Engineer: The target is a YetF domain-containing protein from an unclassified Rhizobium: MFGIDIGLSYFKRWAPGAARYMDGAPTVLISDGEVDFRAFHRARVSLDDVLTAARQNQGLERLEQIKSAVLEADGAVSIIPVS

The starting nanobody, numbered sequentially along its chain, is: ELQLVESGGGLVQAGGSLTVSCAASGFSIKHITIGWSRQAPGKERELVAAISWDGSTNYADTVKGRFTISRDNAKNTLYLQMNSLKPEDTAMYYCAANPHLSANYDLEKFQYWGQGTQVTVSG

Here is the predicted structure of the unmutated complex.
Amino acid sequence: MFGIDIGLSYFKRWAPGAARYMDGAPTVLISDGEVDFRAFHRARVSLDDVLTAARQNQGLERLEQIKSAVLEADGAVSIIPVS
Amino acid sequence: ELQLVESGGGLVQAGGSLTVSCAASGFSIKHITIGWSRQAPGKERELVAAISWDGSTNYADTVKGRFTISRDNAKNTLYLQMNSLKPEDTAMYYCAANPHLSANYDLEKFQYWGQGTQVTVSG
């Protein structure tokens, strides 16, 4: 019964990593304080998701405090606040 | 992509009332600045009313006390209730959105526009 496990094990090792290697470039959601509506639609995220990330990662409570927001390949949202 | 579709325009007698609606699709209007402009024949567009991301409102002096802007975030729809209508309110009414997170009511900053709905006030 061990021969079948070798093939499945080999496939499983490549399958978990394939999504990461096949991920596209980061998606810019907000640039210079302006929302890219198409980027939000394509990324299937909301402004509420961006505000949540801003609170958690930067302590920002208001959307107007955000200069840039980028959805990274791993699903995290990177926030750069206005100075 | 944000799409804006106006409806509810028509012919109404002076002193009457009318509600125009703007159905938005492709993006939630909950946190953006969105509003109404109008353009009469031979005149420049002017901002009539806007509601910002925090719910604060702005009205042109010519419509204060007569017009009320509101939005229904669940329906993703913007409304303009127009009361005590005058012949000078006759114009094409446009729904427009400003994608900038800071509230700004300068008409030049509204980058997304619908096709408009005609309001005609007779008498």

All structures and binding outcomes here are computer predictions, not measurements.

Is binding lower or higher after the binder substitutions I32L in CDR1 and L101S in CDR3?

Analyst: Lower, by prediction, so the starting design remains the baseline. One substitution reshapes a hydrophobic side chain and the other makes one small and polar. Neither design is placed reliably on the target, so contacts cannot explain the drop.

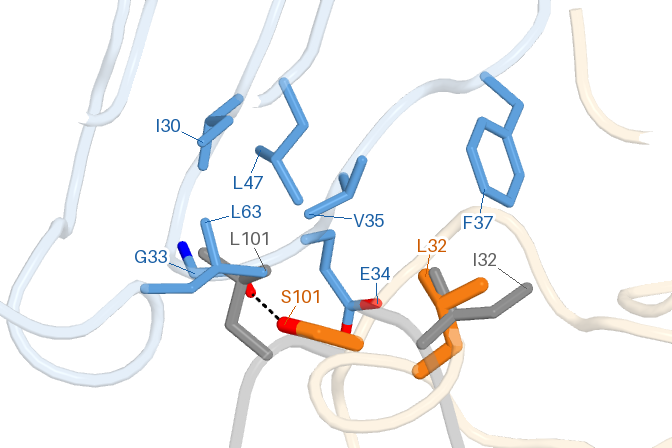
Binder substitutions L101S and I32L, with old side chains gray, new ones orange, and target residues including I30, V35, F37 and L63 blue. In every panel, a dashed line is a polar contact in that particular model; a bond that most other predictions lack is treated as absent in the text.

Engineer: Does F27W in CDR1, with Q111Y in CDR3, tend to improve or spoil binding?

Analyst: It tends to spoil predicted binding, and the baseline stays. Both substitutions add aromatic bulk, but the binder's placement remains uncertain, as does the cause.

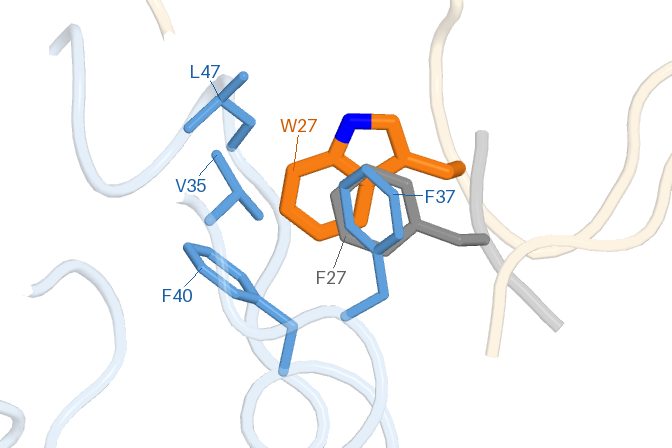
Binder substitution F27W, with target V35, F37, F40 and L47.

Engineer: Are F27V and L101V likely to make the binder stickier?

Analyst: No, it is predicted to be less sticky, so neither is kept. Both hydrophobic side chains shrink, and again there is no dependable pose to interpret.

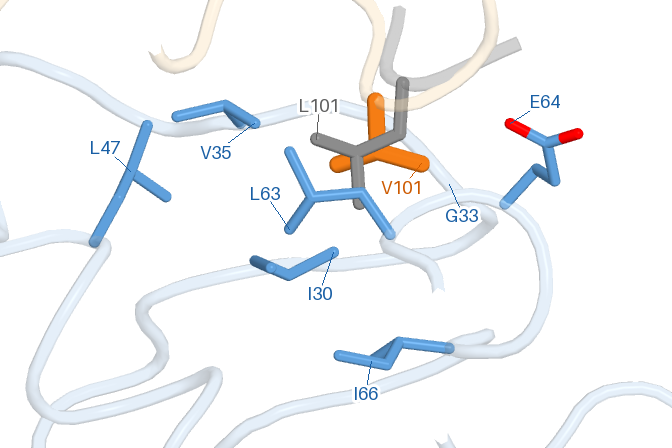
Binder substitution L101V, with target residues including I30, V35 and L63.

Engineer: True or false: Q111K would cost the binder some binding.

Analyst: False; it gains predicted binding, and this mutant becomes the baseline. The binder now has a well-defined pose, in which its K111 lies against target E34 and forms a salt bridge. Replacing neutral glutamine with a positive charge beside that acid probably helps anchor CDR3.

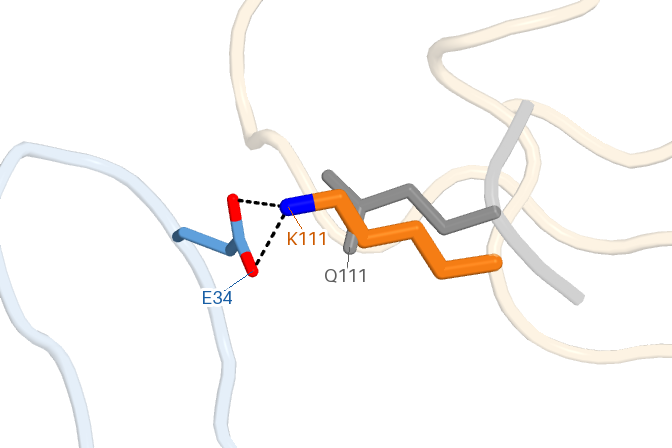
Binder substitution Q111K, with target E34.

Engineer: With K111 in place, is binding lower or higher after F27L and L101M?

Analyst: Far lower in the prediction, so the baseline stands. There, binder F27 rests on target F37, while binder L101 nestles against target I30, G33, V35 and L63 and makes a backbone-to-backbone hydrogen bond with G33. The mutant has no reliable pose. Both replacements are hydrophobic, which suggests that shape matters too, at one or both positions.

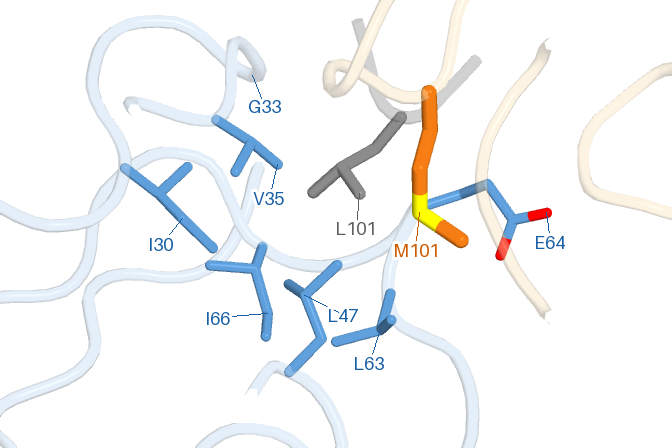
Binder substitution L101M, laid onto the earlier design's pose, with target residues including I30, G33, V35 and L63.

Engineer: Do F27V and H31R, both in CDR1, tend to improve or spoil binding?

Analyst: They are predicted to spoil it badly, and both are dropped. In the baseline, binder H31 touches target L47 and L63 and hydrogen-bonds to D48, while binder F27 meets target F37. The mutant cannot be placed with confidence. Arginine could in principle pair with the acid, but it may fit poorly beside the leucines, or valine may be too short for the target's ring.

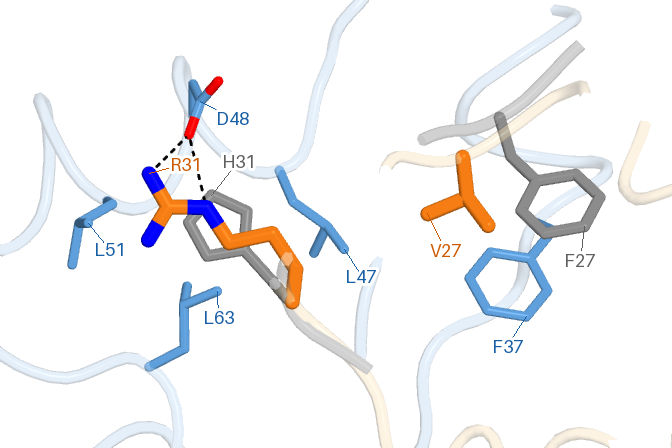
Binder substitutions H31R and F27V, with target residues including F37, L47, D48 and L63.

Engineer: Is H31Y, with W53Y in CDR2, likely to make the binder stickier?

Analyst: No, predicted binding is about unchanged, and the baseline stays. Binder Y31 keeps histidine's contacts with target L47 and L63 and its hydrogen bond to D48, and also leans on that acid. Binder W53 touches and hydrogen-bonds to target E64, whereas Y53 only grazes target L63 and E64. Binder K30 also loses its salt bridge to target D48. Tyrosine seems a workable stand-in at 31, though gains and losses may cancel.

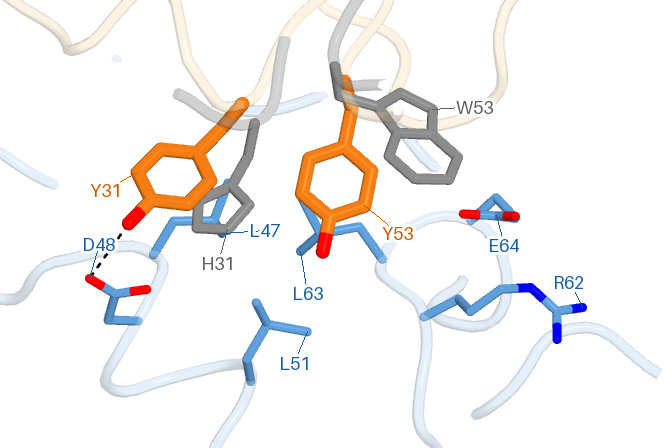
Binder substitutions H31Y and W53Y, with target residues including L47, D48, L63 and E64.

Engineer: True or false: I32T with L101F would cost some binding.

Analyst: True, much of the predicted binding is lost, so neither is kept. The baseline sets binder I32 against target F37 and binder L101 against the target's I30, V35 and L63 patch, but the mutant has no clear pose. Threonine may be too polar, or phenylalanine too bulky; the pair does not tell us which.

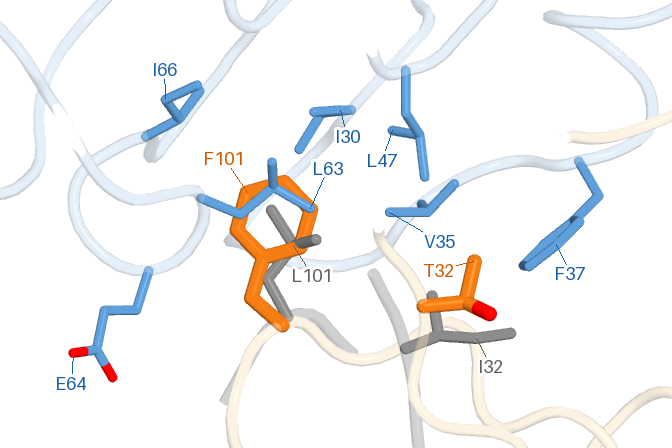
Binder substitutions L101F and I32T, with target residues including I30, V35, F37 and L63.

Engineer: Is binding lower or higher after P99R and Y112K in CDR3?

Analyst: Lower, as modelled, so the baseline holds. Binder P99 contacts target E34, V35 and F37. Arginine keeps the F37 contact and a backbone hydrogen bond to V35, but no longer packs against that valine. It forms a salt bridge to target E34 as binder K111 loses its own. Binder Y112 lies against target F37 and hydrogen-bonds to its backbone, whereas lysine hardly reaches it. The mutant appears to give up packing while merely exchanging salt bridges.

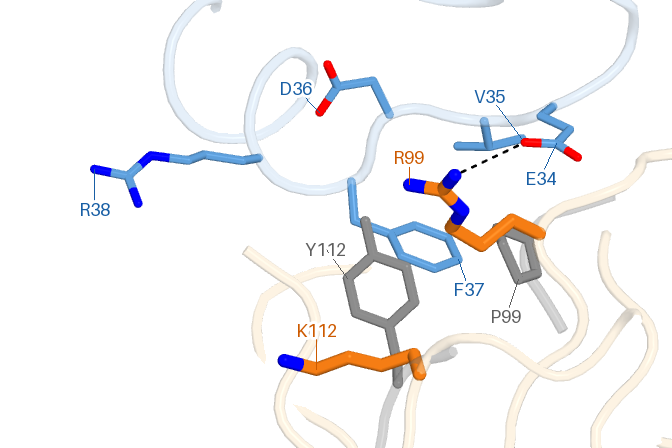
Binder substitutions P99R and Y112K, with target residues including E34, V35 and F37.

Engineer: Do W53K and Y112F tend to improve or spoil binding?

Analyst: They improve predicted binding greatly, and both enter the baseline. Binder K53 stays against target E64 and replaces tryptophan's hydrogen bond with a salt bridge. Binder F112 lacks tyrosine's hydrogen bond but still rests on target F37. Binder A97 now meets that ring too, and binder H31 settles against target D48. Charge pairing and closer nonpolar packing could both contribute.

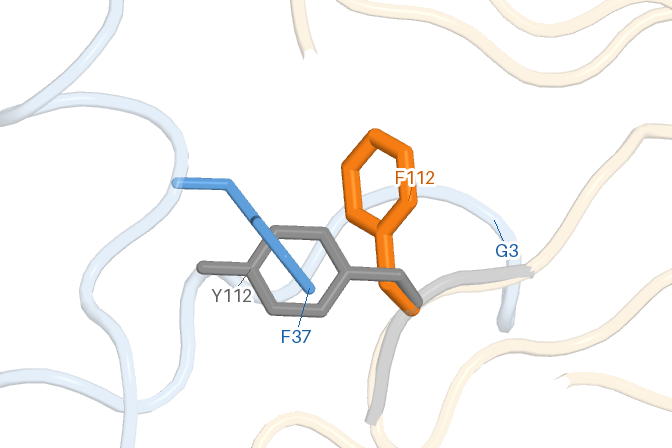
Binder substitution Y112F, with the old binder laid onto the new pose, beside target G3 and F37.

Engineer: Are H31L and L101V likely to make this baseline stickier?

Analyst: No, it is expected to be far less sticky, so both are dropped. Of histidine's partners, binder L31 retains target L47 but loses L63 and D48, including the hydrogen bond. Binder V101 keeps the backbone bond to target G33 and the L63 contact, but leaves I30 and V35 and touches E64. Binder K30 loses its salt bridge, and framework L2 leaves target R38 and H41. New contacts, including a salt bridge from binder E1 to target R38, apparently cannot compensate.

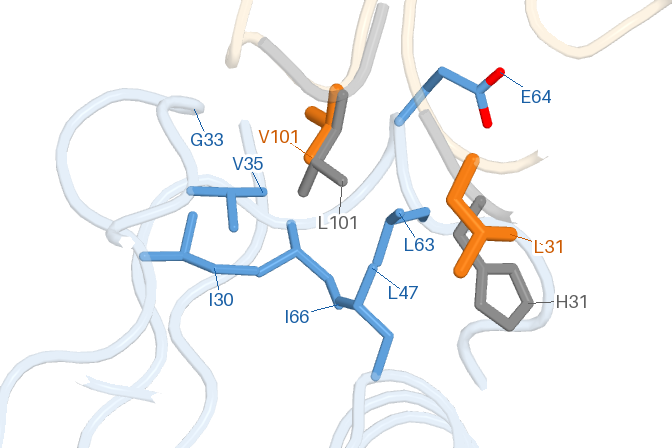
Binder substitutions L101V and H31L, with target residues including I30, V35, L47 and L63.

Engineer: True or false: F27P would cost some binding.

Analyst: True, predicted binding is lost, and F27 stays. Proline still touches target F37, but binder L2 loses target R38 and H41, and binder H31 no longer packs against target D48. Binder P99 and K111 gain packing with target E34. Proline's constrained backbone may shift CDR1 and its neighbours unfavorably.

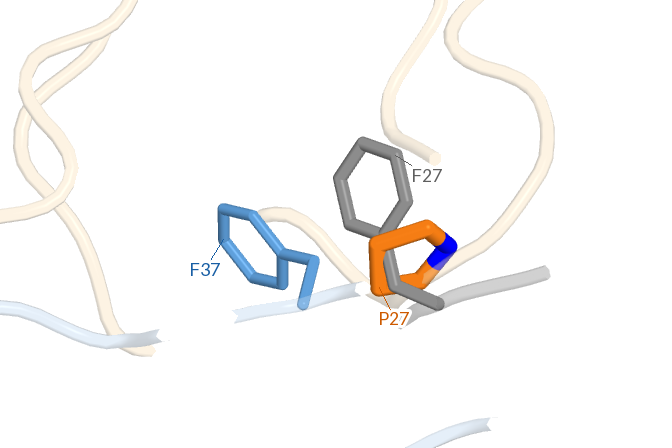
Binder substitution F27P, with target F37.

Engineer: Is binding lower or higher after F112T?

Analyst: Lower, by prediction, so F112 stays. Phenylalanine sits against target F37, while threonine only brushes it, and binder A97 loses its contact there too. This lone substitution suggests that position 112 needs the reach of a large nonpolar side chain.

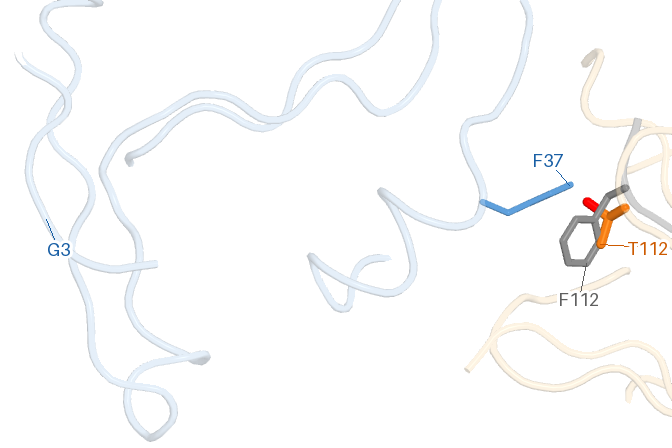
Binder substitution F112T, with target G3 and F37.

Engineer: Does K53Y tend to improve or spoil binding?

Analyst: It spoils computed binding severely, so K53 stays. Tyrosine still touches target E64, but a hydrogen bond replaces the salt bridge. Binder F112 also loses its packing with target F37, and packing against target D48 passes from binder H31 to K30. The positive charge at 53 probably matters both locally and for seating the binder.

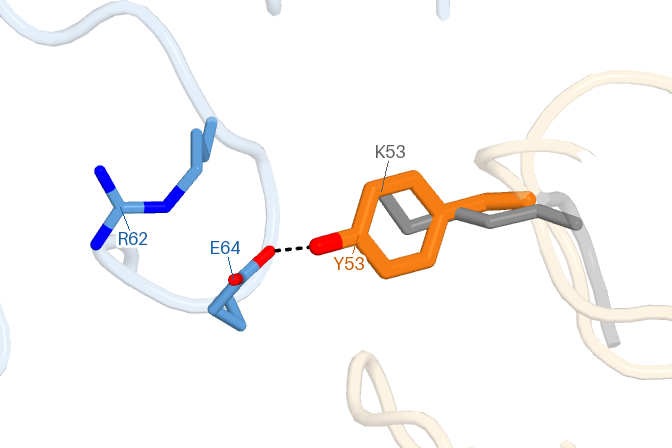
Binder substitution K53Y, with target R62 and E64.

Engineer: Are S102K and F112Y, both in CDR3, likely to make the binder stickier?

Analyst: No, it is predicted to be less sticky, and the baseline stands. Binder K102, like serine, only skims target E64, while binder Y112 still meets target F37. Binder F27 gains target V35, F40 and L47, but binder A97 loses target F37, and binder L2 loses target R38 and H41. The added hydroxyl may shift the packing, though neither substitution is isolated.

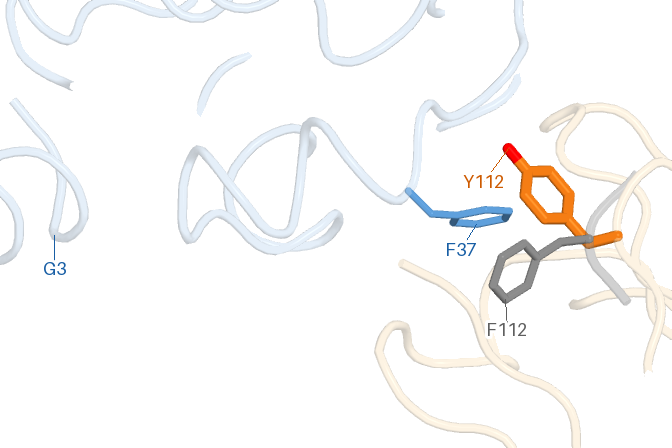
Binder substitution F112Y, with target G3 and F37.

Engineer: True or false: K111R would cost some binding.

Analyst: False; predicted binding is retained at about the same level, and the baseline keeps K111. Arginine preserves the salt bridge to target E34, although binder P99 loses its packing against target V35. Either positive side chain seems to serve.

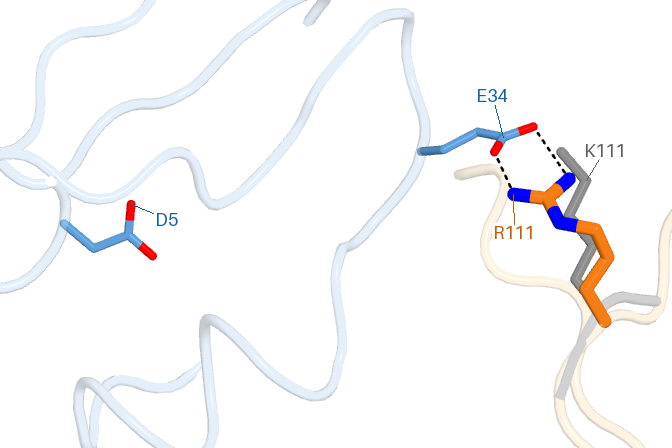
Binder substitution K111R, with target D5 and E34.

Engineer: Is binding lower or higher after H100R and S102R in CDR3?

Analyst: Higher in the prediction, and both join the baseline. Binder H100 touches target G33 and E34; arginine gives up the glycine contact but adds a salt bridge to E34. Binder R102 lies against target E64, which serine scarcely reaches, though it forms no salt bridge. Binder P99 also gains contact with target E34. Long, positive side chains plausibly suit these acids, but the credit belongs to the pair.

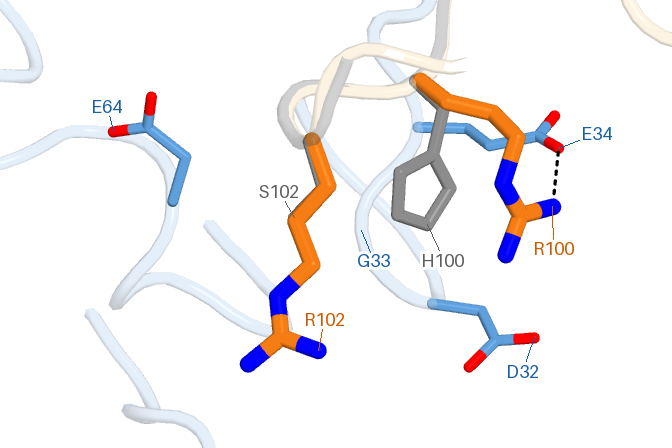
Binder substitutions H100R and S102R, with target D32, G33, E34 and E64.

Engineer: Which design ranks best overall?

Analyst: The one carrying W53K, H100R, S102R, Q111K and Y112F. It has a confidently modelled interface and far better predicted binding than the start.

Its sequence is: ELQLVESGGGLVQAGGSLTVSCAASGFSIKHITIGWSRQAPGKERELVAAISKDGSTNYADTVKGRFTISRDNAKNTLYLQMNSLKPEDTAMYYCAANPRLRANYDLEKFKFWGQGTQVTVSG

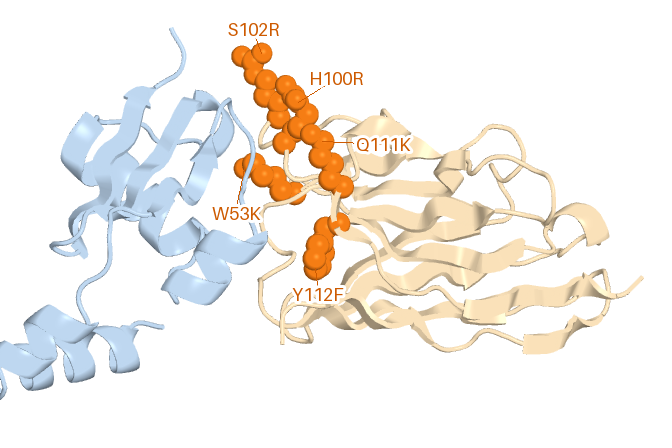
The whole final complex, with the target pale blue, the binder pale orange, and side chains that differ from the start as orange spheres.

Engineer: What does this target want from a binder?

Analyst: The predictions favor positive side chains facing its acids. Single substitutions support binder lysine at 53 for target E64, and lysine or arginine at 111 for target E34. Arginines at binder 100 and 102 help as a pair. Target D48 takes a salt bridge from binder K30 and a hydrogen bond from position 31, where histidine, or perhaps tyrosine, also covers the neighbouring leucines.

They also favor well-fitted nonpolar packing. Binder L2, F27, I32, A97, P99 and F112 gather around target F37, and binder L101 covers target I30, V35 and L63. Backbone hydrogen bonds from binder 99 and 101 tie CDR3 to target V35 and G33.

They argue against proline at binder 27, threonine at 112 and trading K53 for tyrosine. Every mutant replacing F27, I32 or L101 fares worse, though mostly with another substitution alongside. Added charge alone is not enough: mutants with R31, or R99 and K112, lose predicted binding. Positive charge looks most useful where it reaches an acid and leaves the hydrophobic packing intact.